The antibody fragment covered a patch of strands and loops on a bacterial dimethylsulfoniopropionate lyase family protein. A loop with two consecutive prolines ran through this surface, which also offered valines, tyrosines, acidic and basic side chains, and the end of the target chain.

Target sequence: MKKDIKYSVEVKDGYAFKGVGGLVIRTIHPEVNGSDQLGMGVVYMYPGEELPPHSHFNEEAYFILSGEGYMTVDDEEIELKKNLSVYMPAESVHYTKNTGNEPLIFICALSPAPIAK

Starting heavy (HC) and light (LC) variable domains: VH: QVQLQESGPGLVKPSETLSLTCTVSGGSMRGFTFSWIRQPPGKGLEWIGYINSDGDTNYNPSLKSRVTISVDTAKNQFSLNLNSVTAADTAVYYCAREVGYIYDDAFIKPILYVWGQGTPVTVSS VL: DIVMTQSPLSLPVTPGEPASMSCRSSQSLLFSDDIYVLDWYLQKPGQSPQLLIYLASNRYSGVSDRFSGSGSGTNFTLKISRVEAEDVGVYYCMQYRQLPLTFGPGTKVDIK

Folding the sequences together gives this model.
């Protein structure tokens, strides 16, 4: 059966929640816009906030919109800066921290989409 | 390629302090939590405690009065001190690195996914 | 402390055959919504433990699909669909639902 699909979602109309590492706004998700496999959202990680080392079955990518940060992906150290893309293979161990004095803002994309409650 | 390696004396006299160091190579300690686990000869595994890179610790209540775990991030090392040892403390001692899982916005408690090779310690009776 | 028990403590097997072992906890390992904080480790002879299954049923990266975990509440099962010689060792369950972390006594798998 075909679900109702929204082909575009503004951030203000996304599903916002306080995640472990910061404010998350889902815009592309089966429960938000009706996507099938794809998840995408925007993350706001405030100064000093971090997403502890973790892994999951989804592959994931970040695109940094603004701010400064530090990541590891399978122990590869990465300094985050505007316009950087970061790829996290399925089951990779990754860690993210805002190391600056401004919000670290990035797009996150996952396949498959995260499981919703 | 992160690797953990235990080091320290293999023989300790009763009533003295057992001191071990775990050296982390091929990866950073930053953001991670690290555990000590031991295994007496022919027996199962016992968790001793953990430390994160900020120095925050948690110890098994059965050992808490005798245990200190410390971290030196500049050396990429963390250490175990166990005071007043007896023959019951004879074991292989392992260090391990923890990682969590995030499942549907919840941080799931850590798994012990990278272990050192272990170092045998004998307490003479 | 959550007490973990395992059965059988010794499990002789023939290569090519299936194997099954169980783990029980003294209290529920439920974290939330069907998530159980129960992991399985294998310690091969002369080696340190290695992770096989996390959160009761998820295979860790690189672990053969011959291994499967299941269970809920206080009862958990690890199955090997076809035992191979390299599967010999002691299988431990562990809970991290609450501190202190506790392990079961192990199931020793040996070739007959």
């Amino acid at each position: 059966m075909k679900k109702d699909i929204k082909y575009s979602v503004e951030v203000k109309d996304g599903y916002a929640f306080k995640g472990v590492g910061g404010l998350v706004i889902r815009t592309i998700h089966p429960e938000v816009n009706g996507s099938d496999q794809l998840g995408m959202g925007v993350v706001y990680m405030y100064p000093g906030e971090e997403l502890p080392p973790h892994s999951h079955f989804n592959e994931e990518a970040y695109f940094i919109l603004s701010g400064e940060g530090y990541m590891t992906v399978d122990d590869e150290e990465i300094e985050l800066k505007k316009n950087l893309s970061v790829y996290m293979p399925a089951e990779s161990v990754h860690y993210t921290k805002n190391t600056g004095n401004e919000p670290l803002i990035f797009i996150c994309a996952l396949s498959p989409a995260p499981i919703a409650k | 390629q992160v690797q953990l390696q235990e080091s320290g004396p293999g023989l300790v006299k009763p009533s003295e302090t057992l001191s071990l160091t775990c050296t982390v190579s091929g990866g950073s300690m930053r953001g991670f939590t690290f555990s000590w686990i031991r295994q007496p000869p022919g027996k199962g595994l016992e968790w001793i405690g953990y430390i994160n890179s900020d120095g925050d610790t948690n110890y098994n209540p059965s050992l808490k009065s005798r245990v200190t775990i410390s971290v030196d991030t500049a050396k990429n090392q963390f250490s175990l001190n166990l005071n007043s040892v007896t023959a019951a403390d004879t074991a292989v001692y392992y260090c391990a690195r923890e990682v969590g899982y995030i499942y549907d916005d919840a941080f799931i408690k850590p798994i012990l996914y990278v272990w050192g090779q272990g170092t045998p310690v004998t307490v003479s009776s | 402390d959550i007490v973990m028990t395992q059965s059988p403590l010794s499990l002789p097997v023939t290569p090519g055959e299936p194997a099954s072992m169980s783990c029980r906890s003294s209290q529920s390992l439920l974290f939330s919504d069907d998530i159980y904080v129960l992991d399985w480790y294998l310690q091969k002879p002369g080696q340190s433990p290695q992770l096989l299954i996390y959160l009761a049923s998820n295979r860790y990266s690189g672990v053969s699909d011959r291994f499967s975990g299941s269970g809920s509440g206080t009862n958990f099962t690890l199955k090997i669909s076809r035992v191979e010689a390299e599967d010999v060792g002691v299988y431990y369950c562990m809970q991290y639902r609450q501190l202190p972390l506790t392990f079961g006594p192990g199931t020793k798998v040996d070739i007959k």

Every statement about binding here rests on prediction, with structures and outcomes alike computed rather than measured. Binder residues are marked HC or LC, and unmarked residues belong to the target. Numbering runs sequentially along each chain and follows no antibody scheme. Each candidate was made from, and compared with, the best design so far, called the parent.

## Candidate 1

HC R97A removed an arginine at the base of CDR-H3 that formed a salt bridge with target D75. The substitution was predicted to diminish binding greatly, and no reliable complex emerged. Alanine has neither the reach nor the charge to pair with aspartate, which suggested that the bridge anchored the antibody.

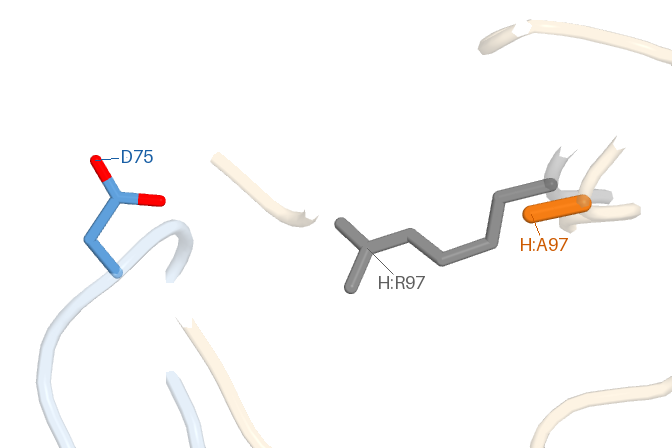
HC R97A is shown with target D75, with the old side chain gray, the new one orange and the target blue. These views use one predicted model apiece and draw its polar contacts as dashes; the text counts only contacts that most of the models share.

## Candidate 2

HC G31L/D104N was combined with LC Y54W/S61D. In the parent, HC G31 grazed P53 and Y95, HC D104 lay against K117, LC S61 rested on E91, and LC Y54 had no steady partner. The modelled interaction became much weaker, leaving the antibody's position uncertain. An aspartate beside E91 may have been repelled, but no single substitution could be blamed.

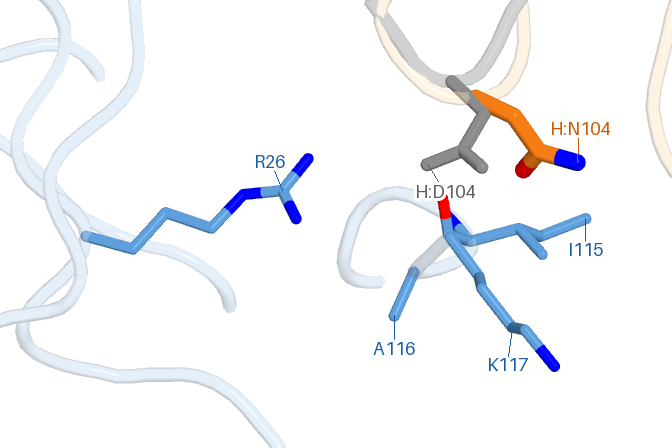
HC D104N is shown with target R26, I115, A116 and K117.

## Candidate 3

HC Y101F took the hydroxyl from a CDR-H3 tyrosine that touched S55 and H56 and hydrogen-bonded to E91. Predicted binding hardly changed, and the parent was kept. The ring retained S55 and H56 and added F57, which LC Y54 and LC N58 also reached. The lost hydrogen bond was apparently dispensable, or offset by this new packing.

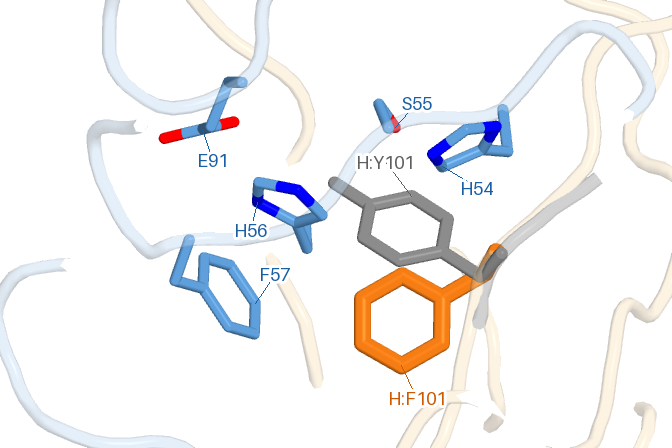
HC Y101F appears beside target H54, S55, H56, F57 and E91.

## Candidate 4

HC R30Y/R97M/Y103A/D104E altered residues that, respectively, leaned on Y70, bridged to D75, brushed I115 and contacted K117. This candidate was predicted to bind far more weakly and could not be placed with confidence. Methionine is long but uncharged, so loss of the salt bridge could have been enough, although the other substitutions may have contributed.

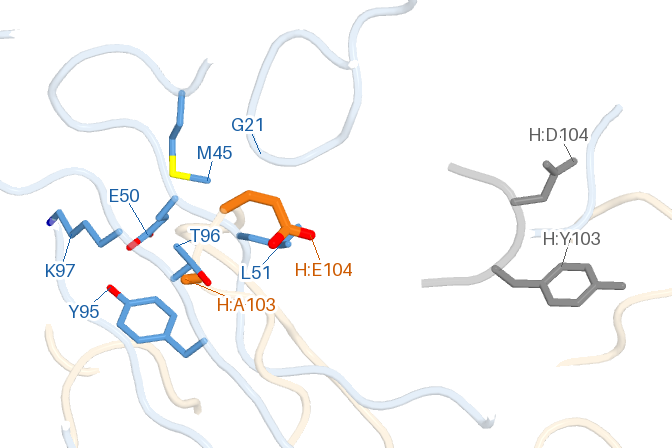
HC Y103A/D104E is overlaid on the parent's pose, with target residues including G21, M45, E50, L51 and Y95.

## Candidate 5

HC R97H put histidine in place of the arginine paired with D75. Predicted binding fell sharply, with no dependable arrangement of the complex. Histidine is shorter and mostly uncharged at neutral pH, so it probably could not sustain the bridge.

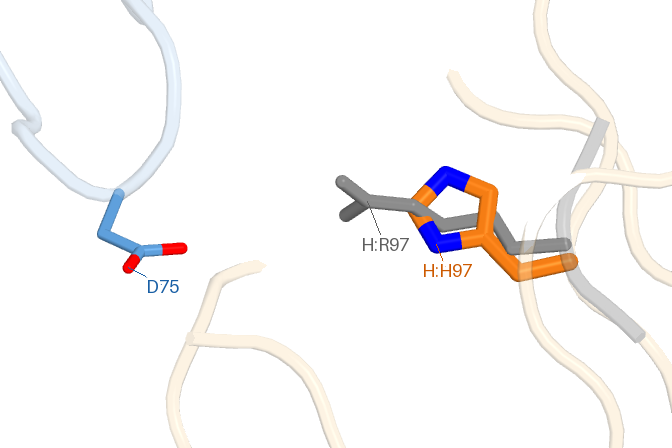
HC R97H is drawn with target D75.

## Candidate 6

HC V99P replaced a CDR-H3 valine nestled against P53, H54 and V93. The result was a far weaker modelled interaction and no trustworthy set of contacts. Proline is also nonpolar, but it restricts the backbone. It may have distorted the stretch where neighbouring HC G100 made main-chain hydrogen bonds with P53 and S55.

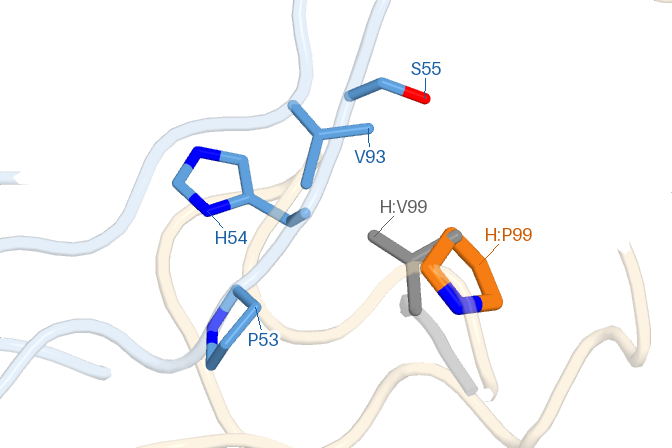
HC V99P is overlaid on the parent's pose beside target P53, H54, S55 and V93.

## Candidate 7

HC R30I exchanged a CDR-H1 arginine that lay against Y70. The substitution was predicted to boost binding, and this candidate became the parent. Isoleucine touched both Y70 and Y95, while LC D33 lost its salt bridge to K117. A compact hydrophobic side chain probably suited the two aromatic rings better than a flexible, charged one.

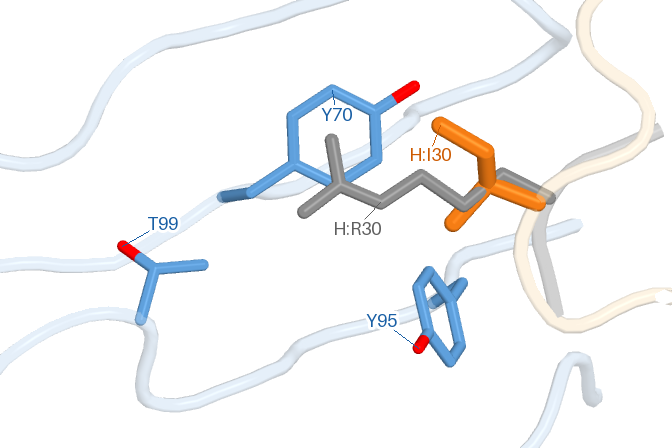
HC R30I is shown with target Y70, Y95 and T99.

## Candidate 8

HC P110G changed a CDR-H3 proline that made no lasting contact with the target. The candidate was predicted to bind much more tightly and was carried forward. Glycine made no steady contact either, but HC I102 and HC F107 now reached V20. Meanwhile, packing was lost between HC V99 and P53, HC Y101 and H56, and HC D105 and F17. The benefit was presumably indirect, with a freer backbone letting the loop settle its hydrophobic side chains on V20.

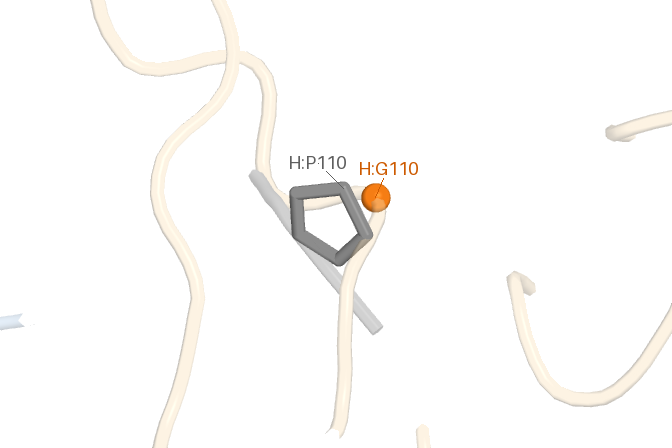
HC P110G is shown with no target residue near enough to draw.

## Candidate 9

HC R97N/G100M/Y103D/Y113F changed CDR-H3 residues that supplied, in order, the D75 bridge, a main-chain bond to P53, and packing against K117 and V93. The modelled interaction weakened drastically, and no convincing complex was found. Neutral asparagine could not form the salt bridge, and methionine may have crowded the close approach that glycine allowed. Their separate effects remained unknown.

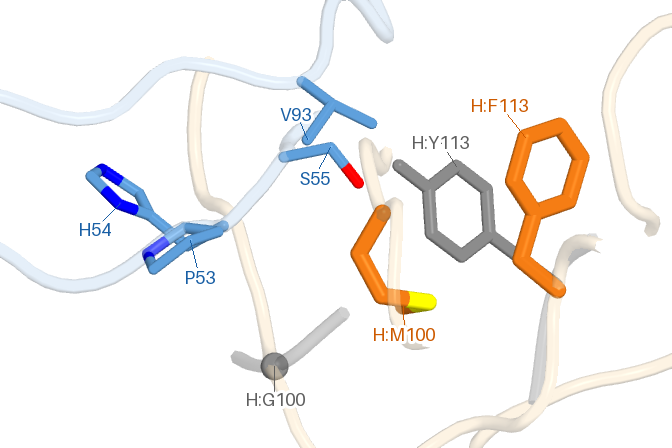
HC G100M/Y113F is superimposed on the parent's pose with target P53, H54, S55 and V93.

## Candidate 10

HC S28T/Y103L/A106V/K109R spanned CDR-H1 and CDR-H3. HC S28 had skimmed Y70, D75 and E77, HC Y103 had rested on K117, HC A106 had grazed V20, and HC K109 had lacked a steady partner. The modelled interaction grew stronger, making this the new parent.

HC T28 formed a backbone hydrogen bond to D75, and HC L103 contacted I115 as well as K117. HC V106 still only grazed V20, and HC R109 found no partner. Elsewhere, HC D104 gained a main-chain bond with V20, while HC I30 lost Y95. The new bonds and nonpolar packing plausibly helped, but the credit belonged to the set as a whole.

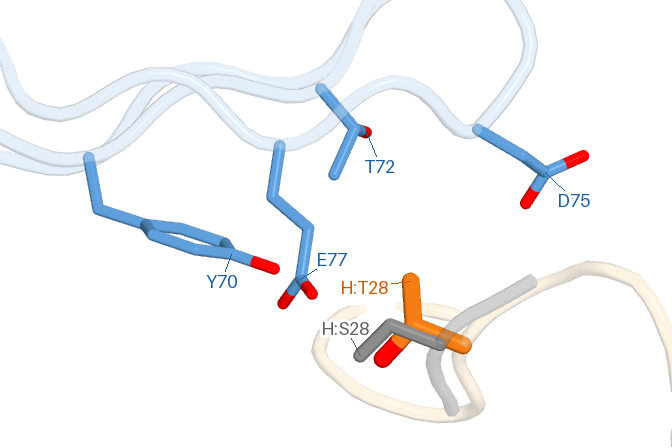
HC S28T appears with target Y70, T72, D75 and E77.

## Candidate 11

HC D104Y replaced an aspartate that touched F17 and K117, formed a salt bridge with R26, and hydrogen-bonded to the backbones of V20 and K117. Predicted binding stayed about level, so the parent stood. Tyrosine kept the main-chain bond to V20 and lay against A116 and K117, while HC L103 lost I115. The R26 bridge thus seemed replaceable, perhaps because the ring's packing compensated.

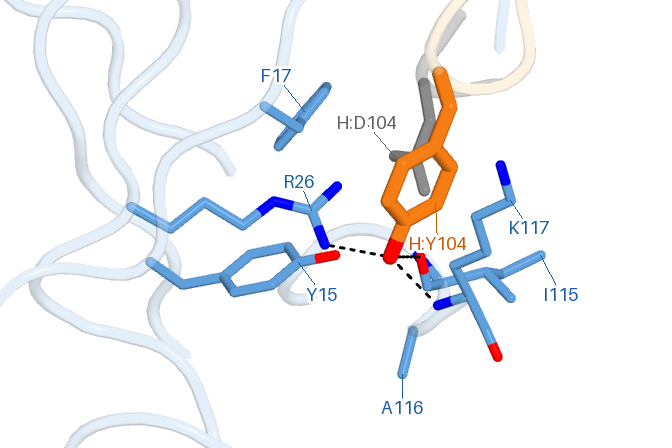
HC D104Y is shown among target Y15, F17, R26, I115, A116 and K117.

## Candidate 12

HC I30R/D104G/F107Y/Y113D restored arginine beside Y70 and removed the aspartate paired with R26. It also altered HC F107, against V20 and P52, and HC Y113, against V93. Together these substitutions were predicted to diminish binding and were not kept.

HC R30 and HC Y107 retained the same partners, but HC G104 only brushed I115 and HC D113 scarcely reached V93. HC V99 lost H54, although HC T28 gained E77 and HC Y101 gained S55 and H56. Reversing the favourable isoleucine substitution and removing the ring from V93 were both plausible costs.

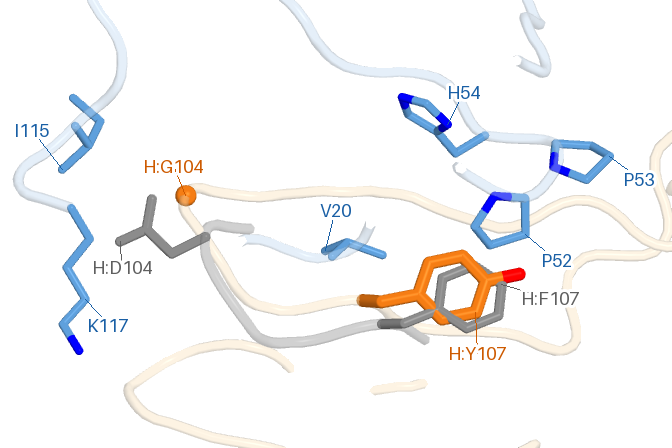
HC D104G/F107Y is shown with the parent overlaid on the new pose, near target V20, P52, P53, H54, I115 and K117.

## Candidate 13

HC Y101F/Y113H was joined by LC D33N/S61A. Beforehand, HC Y101 lightly touched H54 and S55, while HC Y113 lay against V93, LC D33 against K117 and LC S61 against E91. The candidate was predicted to bind more weakly, and the parent remained. HC F101 and LC A61 preserved the earlier contacts, whereas HC H113 and LC N33 barely met their partners. Either loosening could have mattered, and the one at V93 echoed the previous candidate.

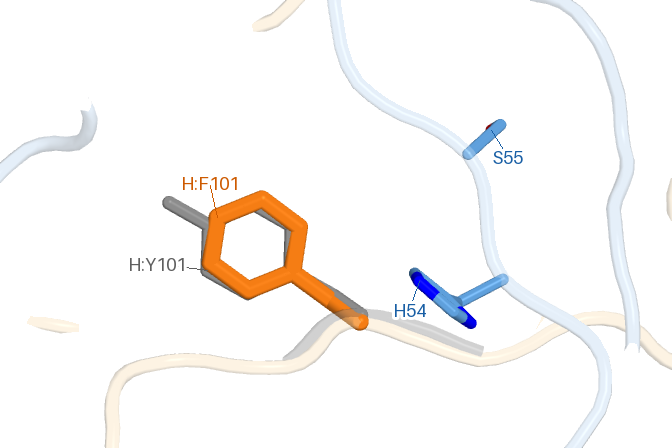
HC Y101F is drawn beside target H54 and S55.

## Candidate 14

HC F32Y accompanied LC R59V/Y60F/S61N in CDR-L2. HC F32 had sat against P53 and V93 and LC S61 against E91, while the other two had no regular contact. A weaker modelled interaction ruled this candidate out.

HC Y32 kept both partners, but LC N61 left E91. Packing shifted too: HC I102 lost V20, HC L103 lost I115 and HC D104 lost F17, while HC I30 gained Y95 and HC Y101 gained S55. HC D54 also came near the like charge of target E50. Looser CDR-H3 packing and repulsion may have been responsible, though neither could be traced to one substitution.

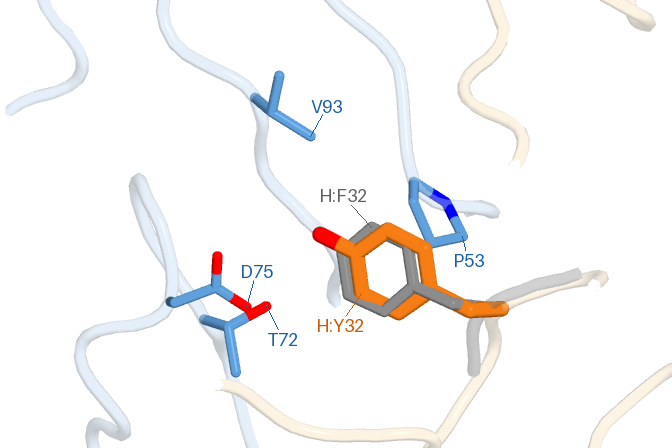
HC F32Y appears with target P53, T72, D75 and V93.

## Candidate 15

HC I102V shortened a CDR-H3 side chain that touched V20, P52 and H54. Binding was predicted to be much the same, and isoleucine was retained. Valine held V20 and H54 and contacted L51 in place of P52, suggesting that either branched hydrophobic residue could serve here.

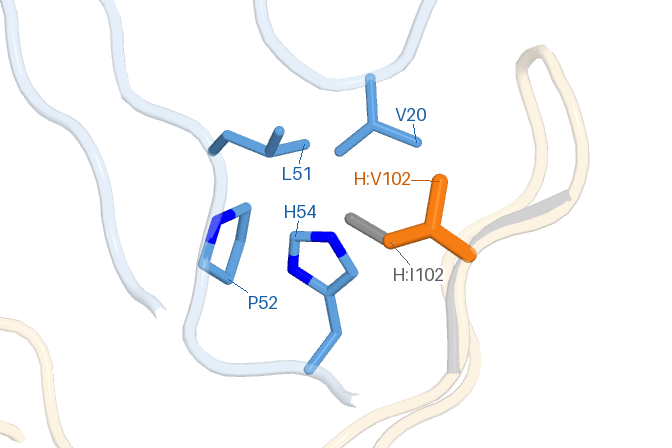
HC I102V is shown with target V20, L51, P52 and H54.

## Candidate 16

HC T28D/R97Q/G100P/F107Y changed both residues bonded to D75, the glycine bonded to P53, and the ring against V20 and P52. The combination was predicted to diminish binding severely, and its placement on the target was unresolved. Glutamine removed the positive charge near D75 while aspartate added a negative one, and proline lacks the backbone hydrogen that glycine can donate. Any of these could have disrupted the interface.

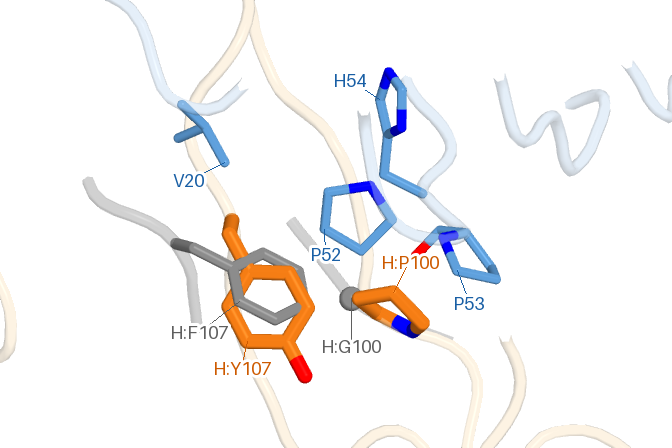
HC G100P/F107Y is laid onto the parent's pose with target V20, P52, P53 and H54.

## Candidate 17

HC D105S replaced a CDR-H3 aspartate in glancing contact with K18, G19 and V20. The modelled interaction was essentially unchanged, and the substitution was not adopted. Serine hydrogen-bonded to the backbone of K18, perhaps gaining little because water could satisfy the same groups.

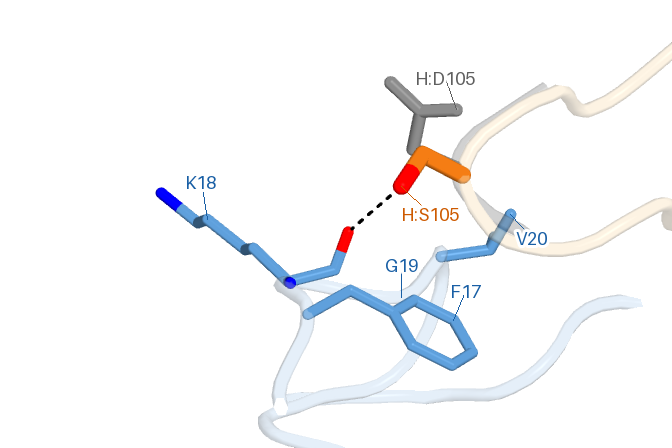
HC D105S is drawn with target F17, K18, G19 and V20.

## The resulting design

Candidate 10 was the best overall. It carried HC S28T/R30I/Y103L/A106V/K109R/P110G with an unchanged LC, and was predicted to bind far more tightly than the starting antibody, through a confidently modelled interface.

Final sequences: VH: QVQLQESGPGLVKPSETLSLTCTVSGGTMIGFTFSWIRQPPGKGLEWIGYINSDGDTNYNPSLKSRVTISVDTAKNQFSLNLNSVTAADTAVYYCAREVGYILDDVFIRGILYVWGQGTPVTVSS VL: DIVMTQSPLSLPVTPGEPASMSCRSSQSLLFSDDIYVLDWYLQKPGQSPQLLIYLASNRYSGVSDRFSGSGSGTNFTLKISRVEAEDVGVYYCMQYRQLPLTFGPGTKVDIK

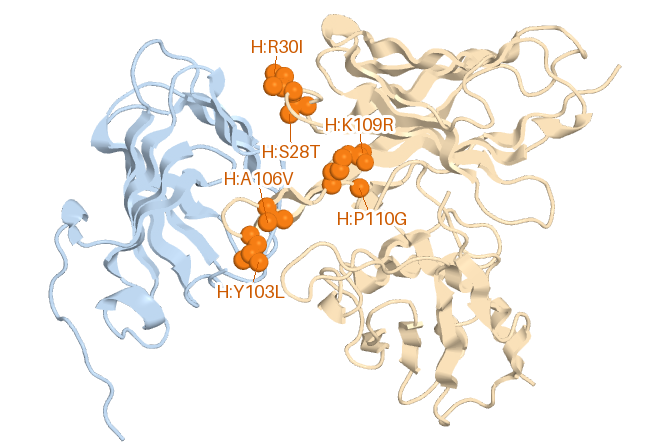
The whole final complex shows the target in pale blue and the binder in pale orange, with side chains that differ from the start as orange spheres.

The predictions favoured a binder anchored at D75 by HC R97, with HC V99 against H54 and V93 and HC G100 bonded to the backbone of P53. Around this core they favoured nonpolar or aromatic side chains: HC I30 on Y70, HC F32 on P53 and V93, and isoleucine or valine at HC 102 alongside HC F107 on V20. Flexible glycine was strongly preferred to proline at HC 110, despite making no steady contact. Support for HC T28, HC F32, HC L103, HC F107 and HC Y113 came only from contacts and combined substitutions, as did that for HC G100, LC D33 and LC S61. HC 101, 104 and 105 each tolerated a single substitution without benefit.

The clearest changes to avoid were replacing HC R97 and putting proline at HC 99. More tentatively, the predictions argued against bulk or proline at HC 100, smaller polar residues at HC 113, and added negative charge beside target D75 or E91.